Researcher: The target is an HTH_XRE domain containing protein from an uncultured Caudovirales phage: METTTQAAIRVIREKAERSGFTLSDVAYAAGVDKAQVSRWSTGKVTPLYSAVIKLQEACDALVEVRLAQLQKEREQ

The starting binder is a nanobody, numbered sequentially along its chain: QVQLQESGGGLVQAGGSLRLSCAASGSDSQPVAMGWYRQAPGKQREFVAISLGALKIYAGSVKGRFTISRDNAKNTVYLQMNSLEPEDTAVYYCNVYKGLRKYWGQGTQVTVSA

The predicted pose of the binder on its target:
């Protein structure tokens, strides 16, 4: 059974993957150890809310940059 | 609420250099991402560079010429722009991601004459 925290991390991972990033890429960008994010995903550890927000912020920034770069390439 | 103060724009001849600064205030924690976009007249705002934790990502058109850096103690991001070309002429905007929101500065004009 998936907790609310596990669901939030799954949604972050899915958003990242749609733009070609792994959850590990998001963790690295957020300054969060990927092993710790793995423990959060499996429910072994419950993260602070602020840590989940950092992951979401990093994910959103990566995705936006990727989309902007792709849009620029198409305008060639 | 995050406030962004940009500086360092101006007029420069092709081949010259400028350094932009953007200080973020109004938050007691560091933004995860701080970056630069630019908008030339009649064009859409385009990505220039972003500092995202330890990652630095650049648009292809500026790679090798521009360098982004941060001073986390001051919540300030810098853009060192070298080998400037007339095509770099634009209003340069700082942005940050904080609290699931994007914040933008007022913009600073960079004009590169031939």
């Amino acid at each position: 059974m998936e907790t609310t925290t596990q669901a939030a991390i799954r949604v972050i991972r899915e958003k990242a993957e749609r733009s070609g990033f792994t959850l590990s890429d998001v963790a690295y960008a957020a300054g969060v150890d990927k092993a710790q994010v793995s423990r959060w995903s499996t429910g072994k550890v419950t993260p602070l809310y602020s840590a989940v927000i950092k992951l979401q912020e990093a994910c959103d920034a990566l995705v936006e940059v990727r989309l902007a770069q792709l849009q620029k390439e198409r305008e060639q | 609420q995050v406030q962004l103060q940009e500086s360092g724009g101006g007029l420069v001849q092709a081949g010259g250099s400028l350094r932009l600064s953007c200080a973020a205030s109004g938050s007691d924690s560091q933004p995860v991402a701080m970056g630069w976009y630019r908008q030339a007249p009649g064009k859409q705002r385009e990505f220039v560079a972003i500092s995202l934790g330890a990652l630095k990502i650049y648009a292809g058109s500026v790679k090798g010429r521009f360098t982004i850096s941060r001073d986390n103690a001051k919540n300030t991001v810098y853009l060192q722009m070298n080998s400037l070309e007339p095509e770099d002429t634009a209003v340069y905007y700082c942005n940050v991601y904080k609290g699931l929101r994007k914040y933008w500065g007022q913009g600073t004009q960079v004009t590169v004459s031939a």

Where do they meet?

Modeller: On a mostly helical surface of the target. All structures and binding outcomes here come from computation, not experiment. The binder's CDR2 covers target Y28 and A29, with binder L52 also reaching target A58, A61 and L62. From CDR1, V32 lies against target K54, E57 and A58. CDR3 runs along the target's acidic E57, D60 and E64. In the framework, F47 rests on target V65 and Q69, and E46 forms a salt bridge with target K72.

Researcher: Round one makes the binder substitutions L52K/A54L in CDR2. What happens?

Modeller: The pair is predicted to weaken binding greatly, so the starting design remains the incumbent, the best so far. Binder L52 sits in a nonpolar patch and A54 touches target Y28, but the variant has no reliable placement. Burying lysine's charge is a plausible cost, though its effect cannot be separated from that of A54L.

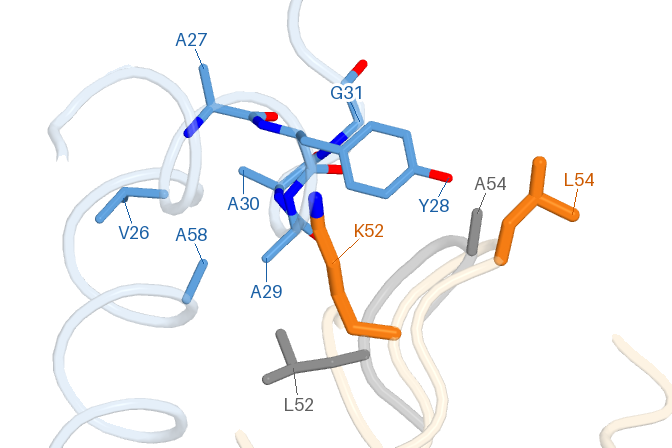
L52K/A54L overlaid on the earlier pose, with old side chains gray, new ones orange and target residues, including Y28, A29 and A58, blue. These views use one predicted model apiece and draw its polar contacts as dashes; the text counts only contacts that most of the models share.

Researcher: What about L55V, further along that loop?

Modeller: Predicted binding is about the same, and the incumbent stays. Valine reaches target Y28 and A29 just as leucine does, while binder I57 picks up target V65. The shorter hydrophobic side chain seems sufficient here without offering an advantage.

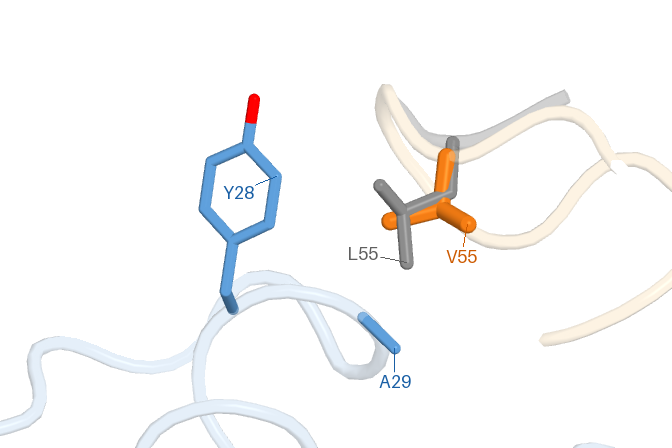
L55V beside target Y28 and A29.

Researcher: And L52E alone?

Modeller: It is predicted to weaken binding sharply and is discarded. Leucine's contacts with target A29, A58, A61 and L62 give way to an uncertain docking. Three alanines and a leucine offer a carboxylate little in exchange for the water it would shed. Both charges have now fared badly at this position, suggesting that it needs a nonpolar side chain.

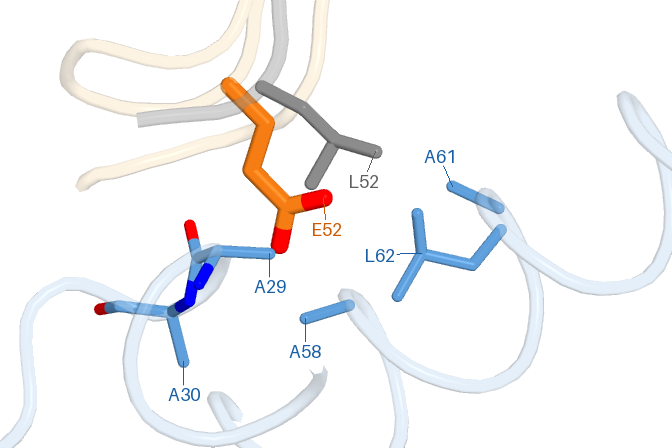
L52E superimposed on the earlier pose, with target A29, A30, A58, A61 and L62.

Researcher: How does V32Y/A54I, spanning CDR1 and CDR2, fare?

Modeller: This pair is predicted to weaken binding and is not kept. In the incumbent, V32 fits against target K54, E57 and A58, and A54 against target Y28. The variant cannot be placed with confidence. Tyrosine may be too large for valine's space, but either substitution could be responsible.

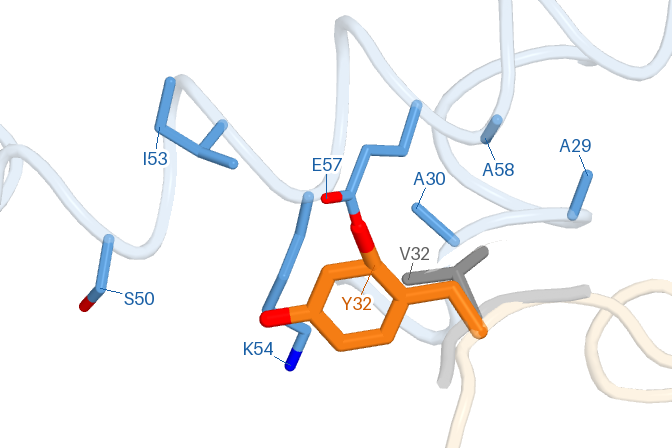
V32Y with nearby target residues, including K54, E57 and A58.

Researcher: What does P31L do in CDR1?

Modeller: It is predicted to strengthen binding and joins the incumbent. Neither proline nor leucine touches the target consistently, and elsewhere binder V32 loses target E57 while binder L100 loses target I53. The contacts do not explain the gain. Proline restricts the backbone, so replacing it might let the loop settle differently.

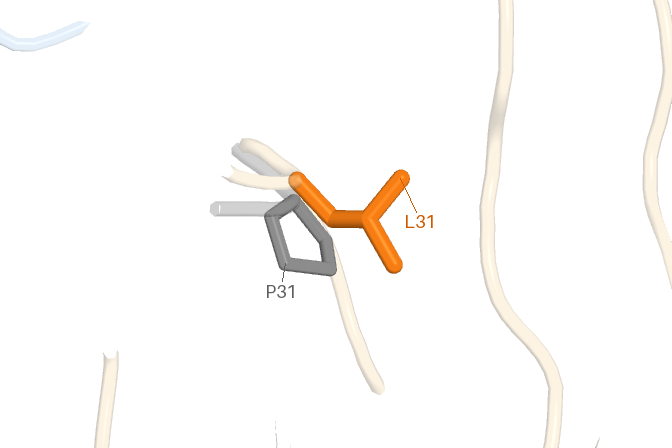
P31L, with no target residue near enough to be drawn.

Researcher: Next is I50P/I57V, at the two ends of CDR2.

Modeller: Together they are predicted to weaken binding severely, so both isoleucines stay. Each lies against target V65 in the incumbent, whereas the variant finds no dependable pose. Proline removes a backbone hydrogen-bond donor and could distort the strand supporting the loop, while valine shortens a hydrophobic contact. Their shares of the loss are unknown.

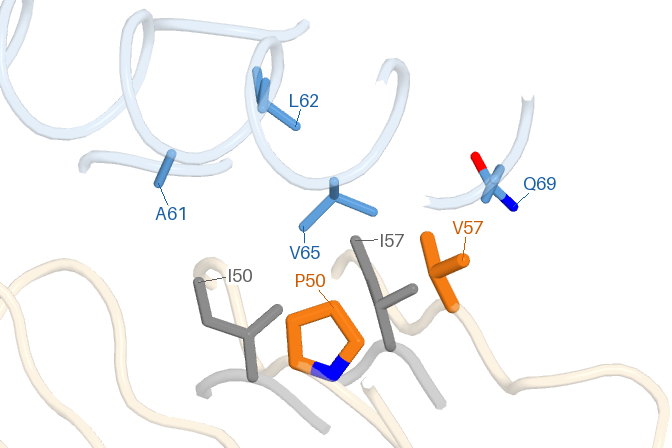
I50P/I57V with target A61, L62, V65 and Q69.

Researcher: And I50V/Y58I in the same region?

Modeller: That is predicted to weaken binding, and the incumbent holds. Binder V50 still meets target V65, but binder Y58's glancing contact with target Q69 disappears with isoleucine. Both side chains get smaller, so looser packing is possible, although neither substitution is tested alone.

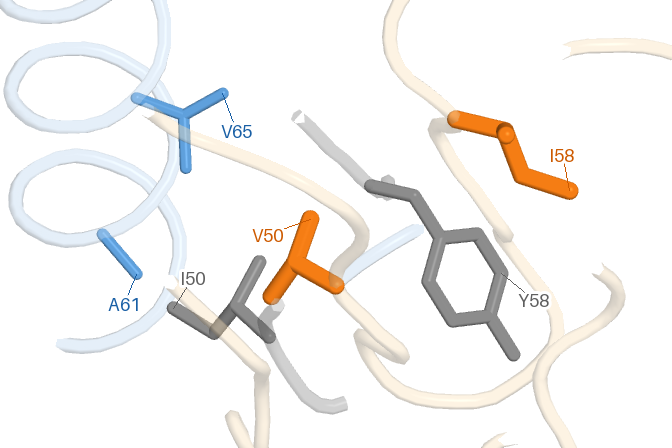
I50V/Y58I with target A61 and V65.

Researcher: Moving to CDR3, what comes of Y97F/K98R?

Modeller: The pair is predicted to strengthen binding, and both are carried forward. Phenylalanine gives up tyrosine's hydrogen bond to target E64 but lies against target D60, A61 and E64. Where binder K98 only grazes target E57, arginine makes a salt bridge. Its longer reach and broad charged group may suit that glutamate, though this round cannot divide the credit.

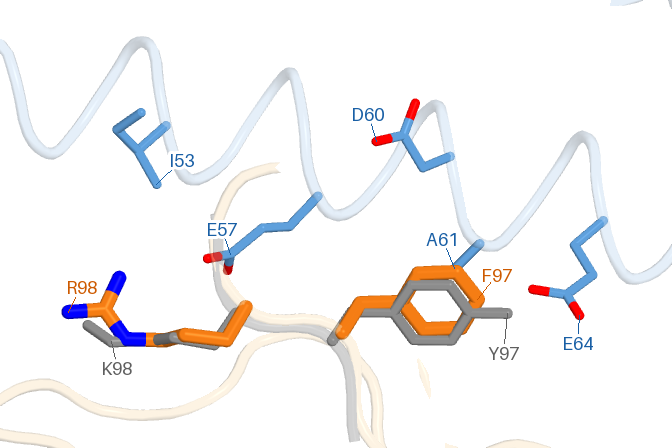
Y97F/K98R with target I53, E57, D60, A61 and E64.

Researcher: Back in CDR2, what about L55W?

Modeller: It is predicted to weaken binding, so leucine remains. Tryptophan keeps target Y28 and reaches target D25 and L62, but loses target A29. Binder A54 also gains contact with target Y28. Since leucine and valine perform alike, the large ring may simply fit less comfortably. Touching more residues does not guarantee a better interface.

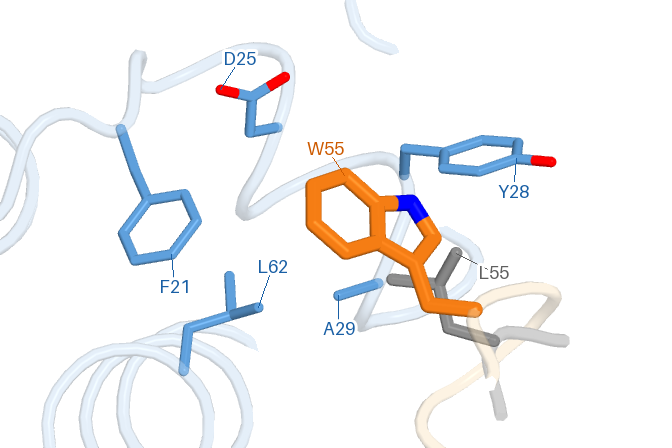
L55W among target F21, D25, Y28, A29 and L62.

Researcher: How does the neighbouring A54N turn out?

Modeller: This substitution is predicted to strengthen binding and makes a new incumbent. Alanine only brushes target Y28. Asparagine rests against it and hydrogen-bonds to its backbone, while the binder's main chain here bonds to that of target A29. These polar links plausibly secure the loop, outweighing binder L52's lost contacts with target A58 and A61.

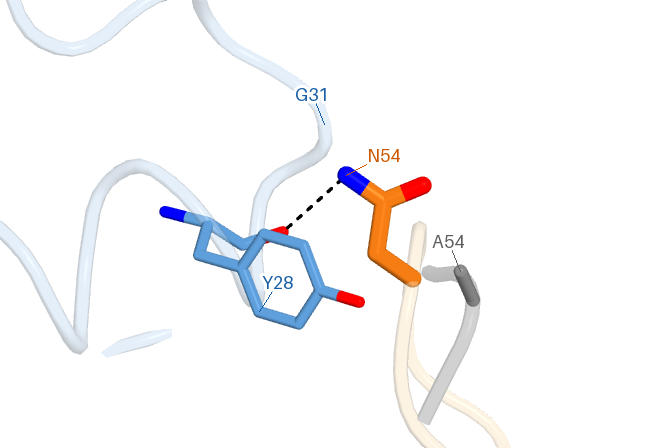
A54N beside target Y28 and G31.

Researcher: What is the result of F97K in CDR3?

Modeller: Computed binding is essentially unchanged, and phenylalanine stays. The ring lies across target E57, D60, A61 and E64. Lysine retains D60 and A61 and forms a salt bridge with E64, while binder K102 stops packing against that glutamate. The new charge pair may only compensate for the packing lost.

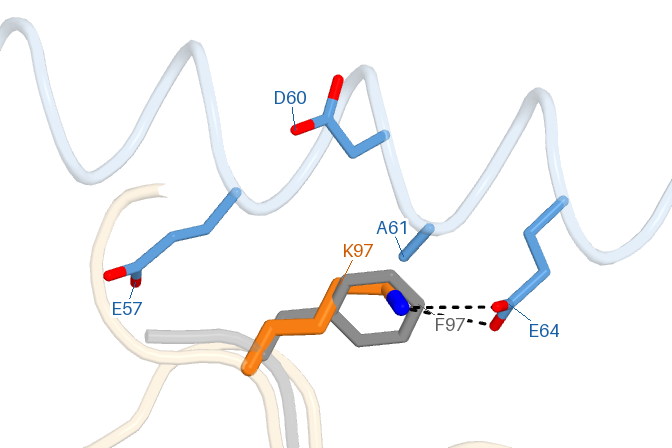
F97K with target E57, D60, A61 and E64.

Researcher: And R98I, one position along?

Modeller: It is predicted to weaken binding by a wide margin and is dropped. Isoleucine cannot reproduce arginine's salt bridge to target E57, and the complex no longer has a trustworthy arrangement. As this is a lone substitution, it supports the idea that the charge pair anchors CDR3.

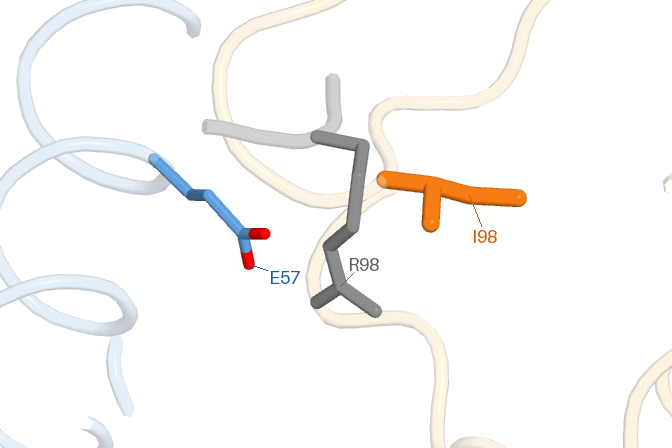
R98I with target E57.

Researcher: What happens with G53I in CDR2?

Modeller: The change is predicted to strengthen binding and is adopted. The main-chain hydrogen bond that glycine makes with target A29 survives, and the new side chain adds packing against target A30 and G31. Binder L52 trades target L62 for A58, and binder L55 leaves target Y28. The likely benefit is covering surface that glycine leaves bare while preserving the backbone link.

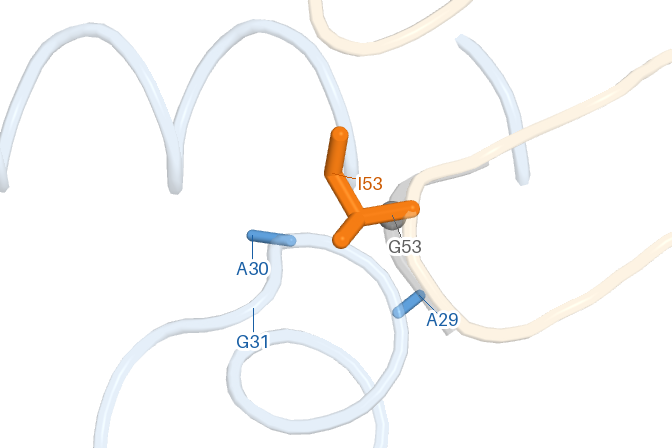
G53I beside target A29, A30 and G31.

Researcher: How about N54W/G99S, across CDR2 and CDR3?

Modeller: Predicted binding stays about level, so neither is retained. Asparagine's bond to the backbone of target Y28 gives way to a bond from tryptophan's own backbone to Y28, and tryptophan contacts target Y28, G31 and V32. Serine keeps glycine's backbone bond to target E57. Elsewhere, binder Q44 bonds to target Q71 and binder L55 regains target Y28, while binder V32 loses target A30. The substitutions could be individually neutral or could offset each other.

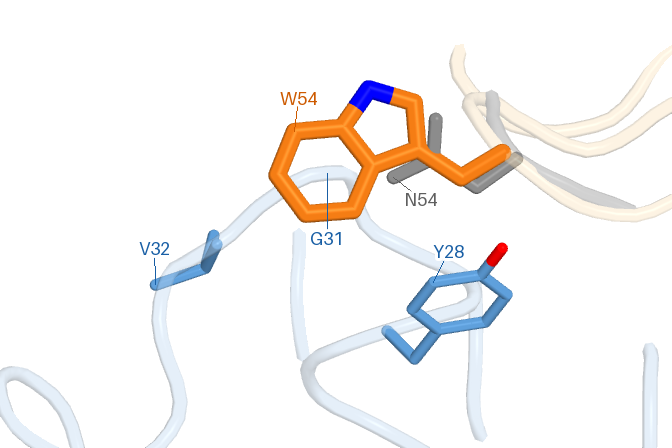
N54W with target Y28, G31 and V32.

Researcher: What does A33H in CDR1 bring?

Modeller: It is predicted to weaken binding, and alanine stays. Alanine lightly touches target E57 and A61, whereas histidine sits against A61. Binder L52 recovers target L62, but binder K102 loses its packing with target E64. A larger residue may nudge the target helix, although the contacts leave the cause unclear.

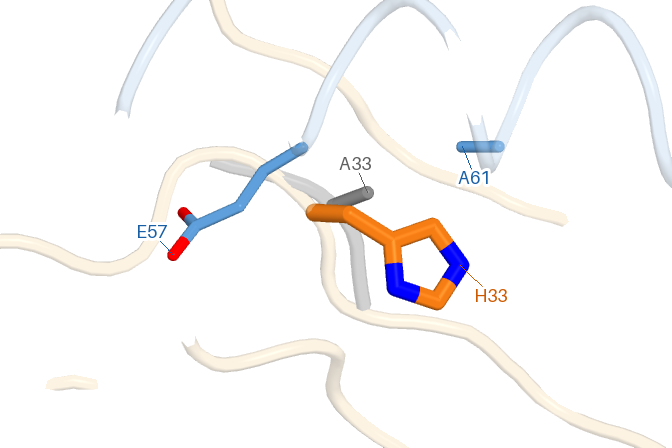
A33H near target E57 and A61.

Researcher: And F97Y, which restores the starting residue?

Modeller: Modelled binding is much the same, leaving the incumbent in place. Tyrosine keeps the ring contacts with target E57, D60 and A61 and hydrogen-bonds to target E64, while binder Y37 loses its own bond to E64. One donor apparently replaces another. This suggests that K98R supplies the gain in round eight, though the surrounding sequence now differs.

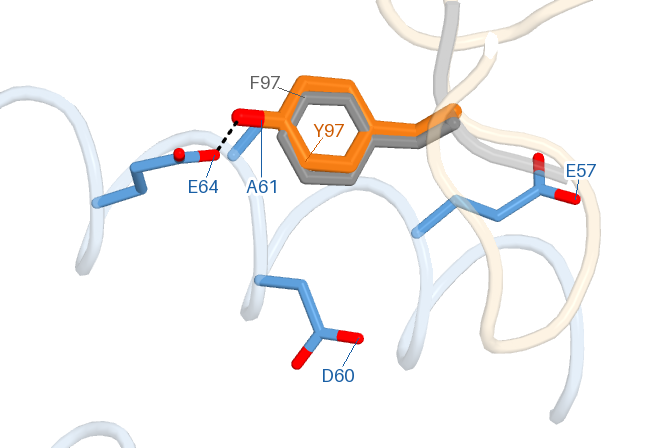
F97Y alongside target E57, D60, A61 and E64.

Researcher: What about N54V/I57L in CDR2?

Modeller: The combination is predicted to weaken binding and is set aside. Valine still touches target Y28 but lacks asparagine's hydrogen bond to its backbone. Binder I57 rests on target V65, whereas leucine only skims target L62 and V65. Binder V32 also loses target A30. The missing bond, the looser packing or both could account for the result.

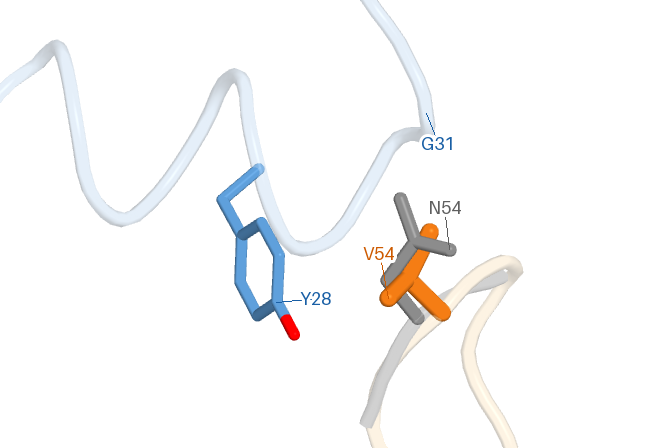
N54V next to target Y28 and G31.

Researcher: Which design is best overall?

Modeller: The incumbent carrying P31L/G53I/A54N/Y97F/K98R, a set predicted to strengthen binding greatly over the start, with a confidently modelled interface. Its sequence is: QVQLQESGGGLVQAGGSLRLSCAASGSDSQLVAMGWYRQAPGKQREFVAISLINLKIYAGSVKGRFTISRDNAKNTVYLQMNSLEPEDTAVYYCNVFRGLRKYWGQGTQVTVSA

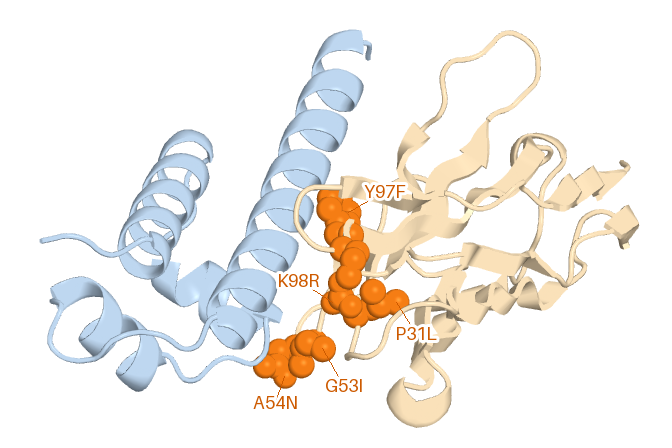
The whole final complex, with the target pale blue, the binder pale orange and side chains that differ from the start as orange spheres.

Researcher: So what does this target want from a binder?

Modeller: The predictions favor hydrophobic packing and backbone hydrogen bonds from CDR2. Binder L52 covers target A29 and A58, binder I53 adds target A30 and G31 while bonding to the A29 backbone, and the small polar N54 bonds to the backbone of target Y28. Binder F47, I50 and I57 gather around target V65. In CDR1, the favored design keeps compact V32 and A33, with L31 helping for reasons the contacts do not reveal.

Along the acidic helix, the predictions favor complementary charge, most clearly binder R98 against target E57. Binder K102 and Y37 engage target E64, and binder E46 pairs with target K72, though none of the three is varied. Binder position 97 accepts phenylalanine, tyrosine or lysine, and position 55 accepts leucine or valine.

The predictions argue against charge at binder position 52, isoleucine at 98, tryptophan at 55 and histidine at 33. They also discourage tyrosine at 32, branched aliphatic residues at 54 and replacing I50, I57 or Y58, but that evidence comes only from paired substitutions.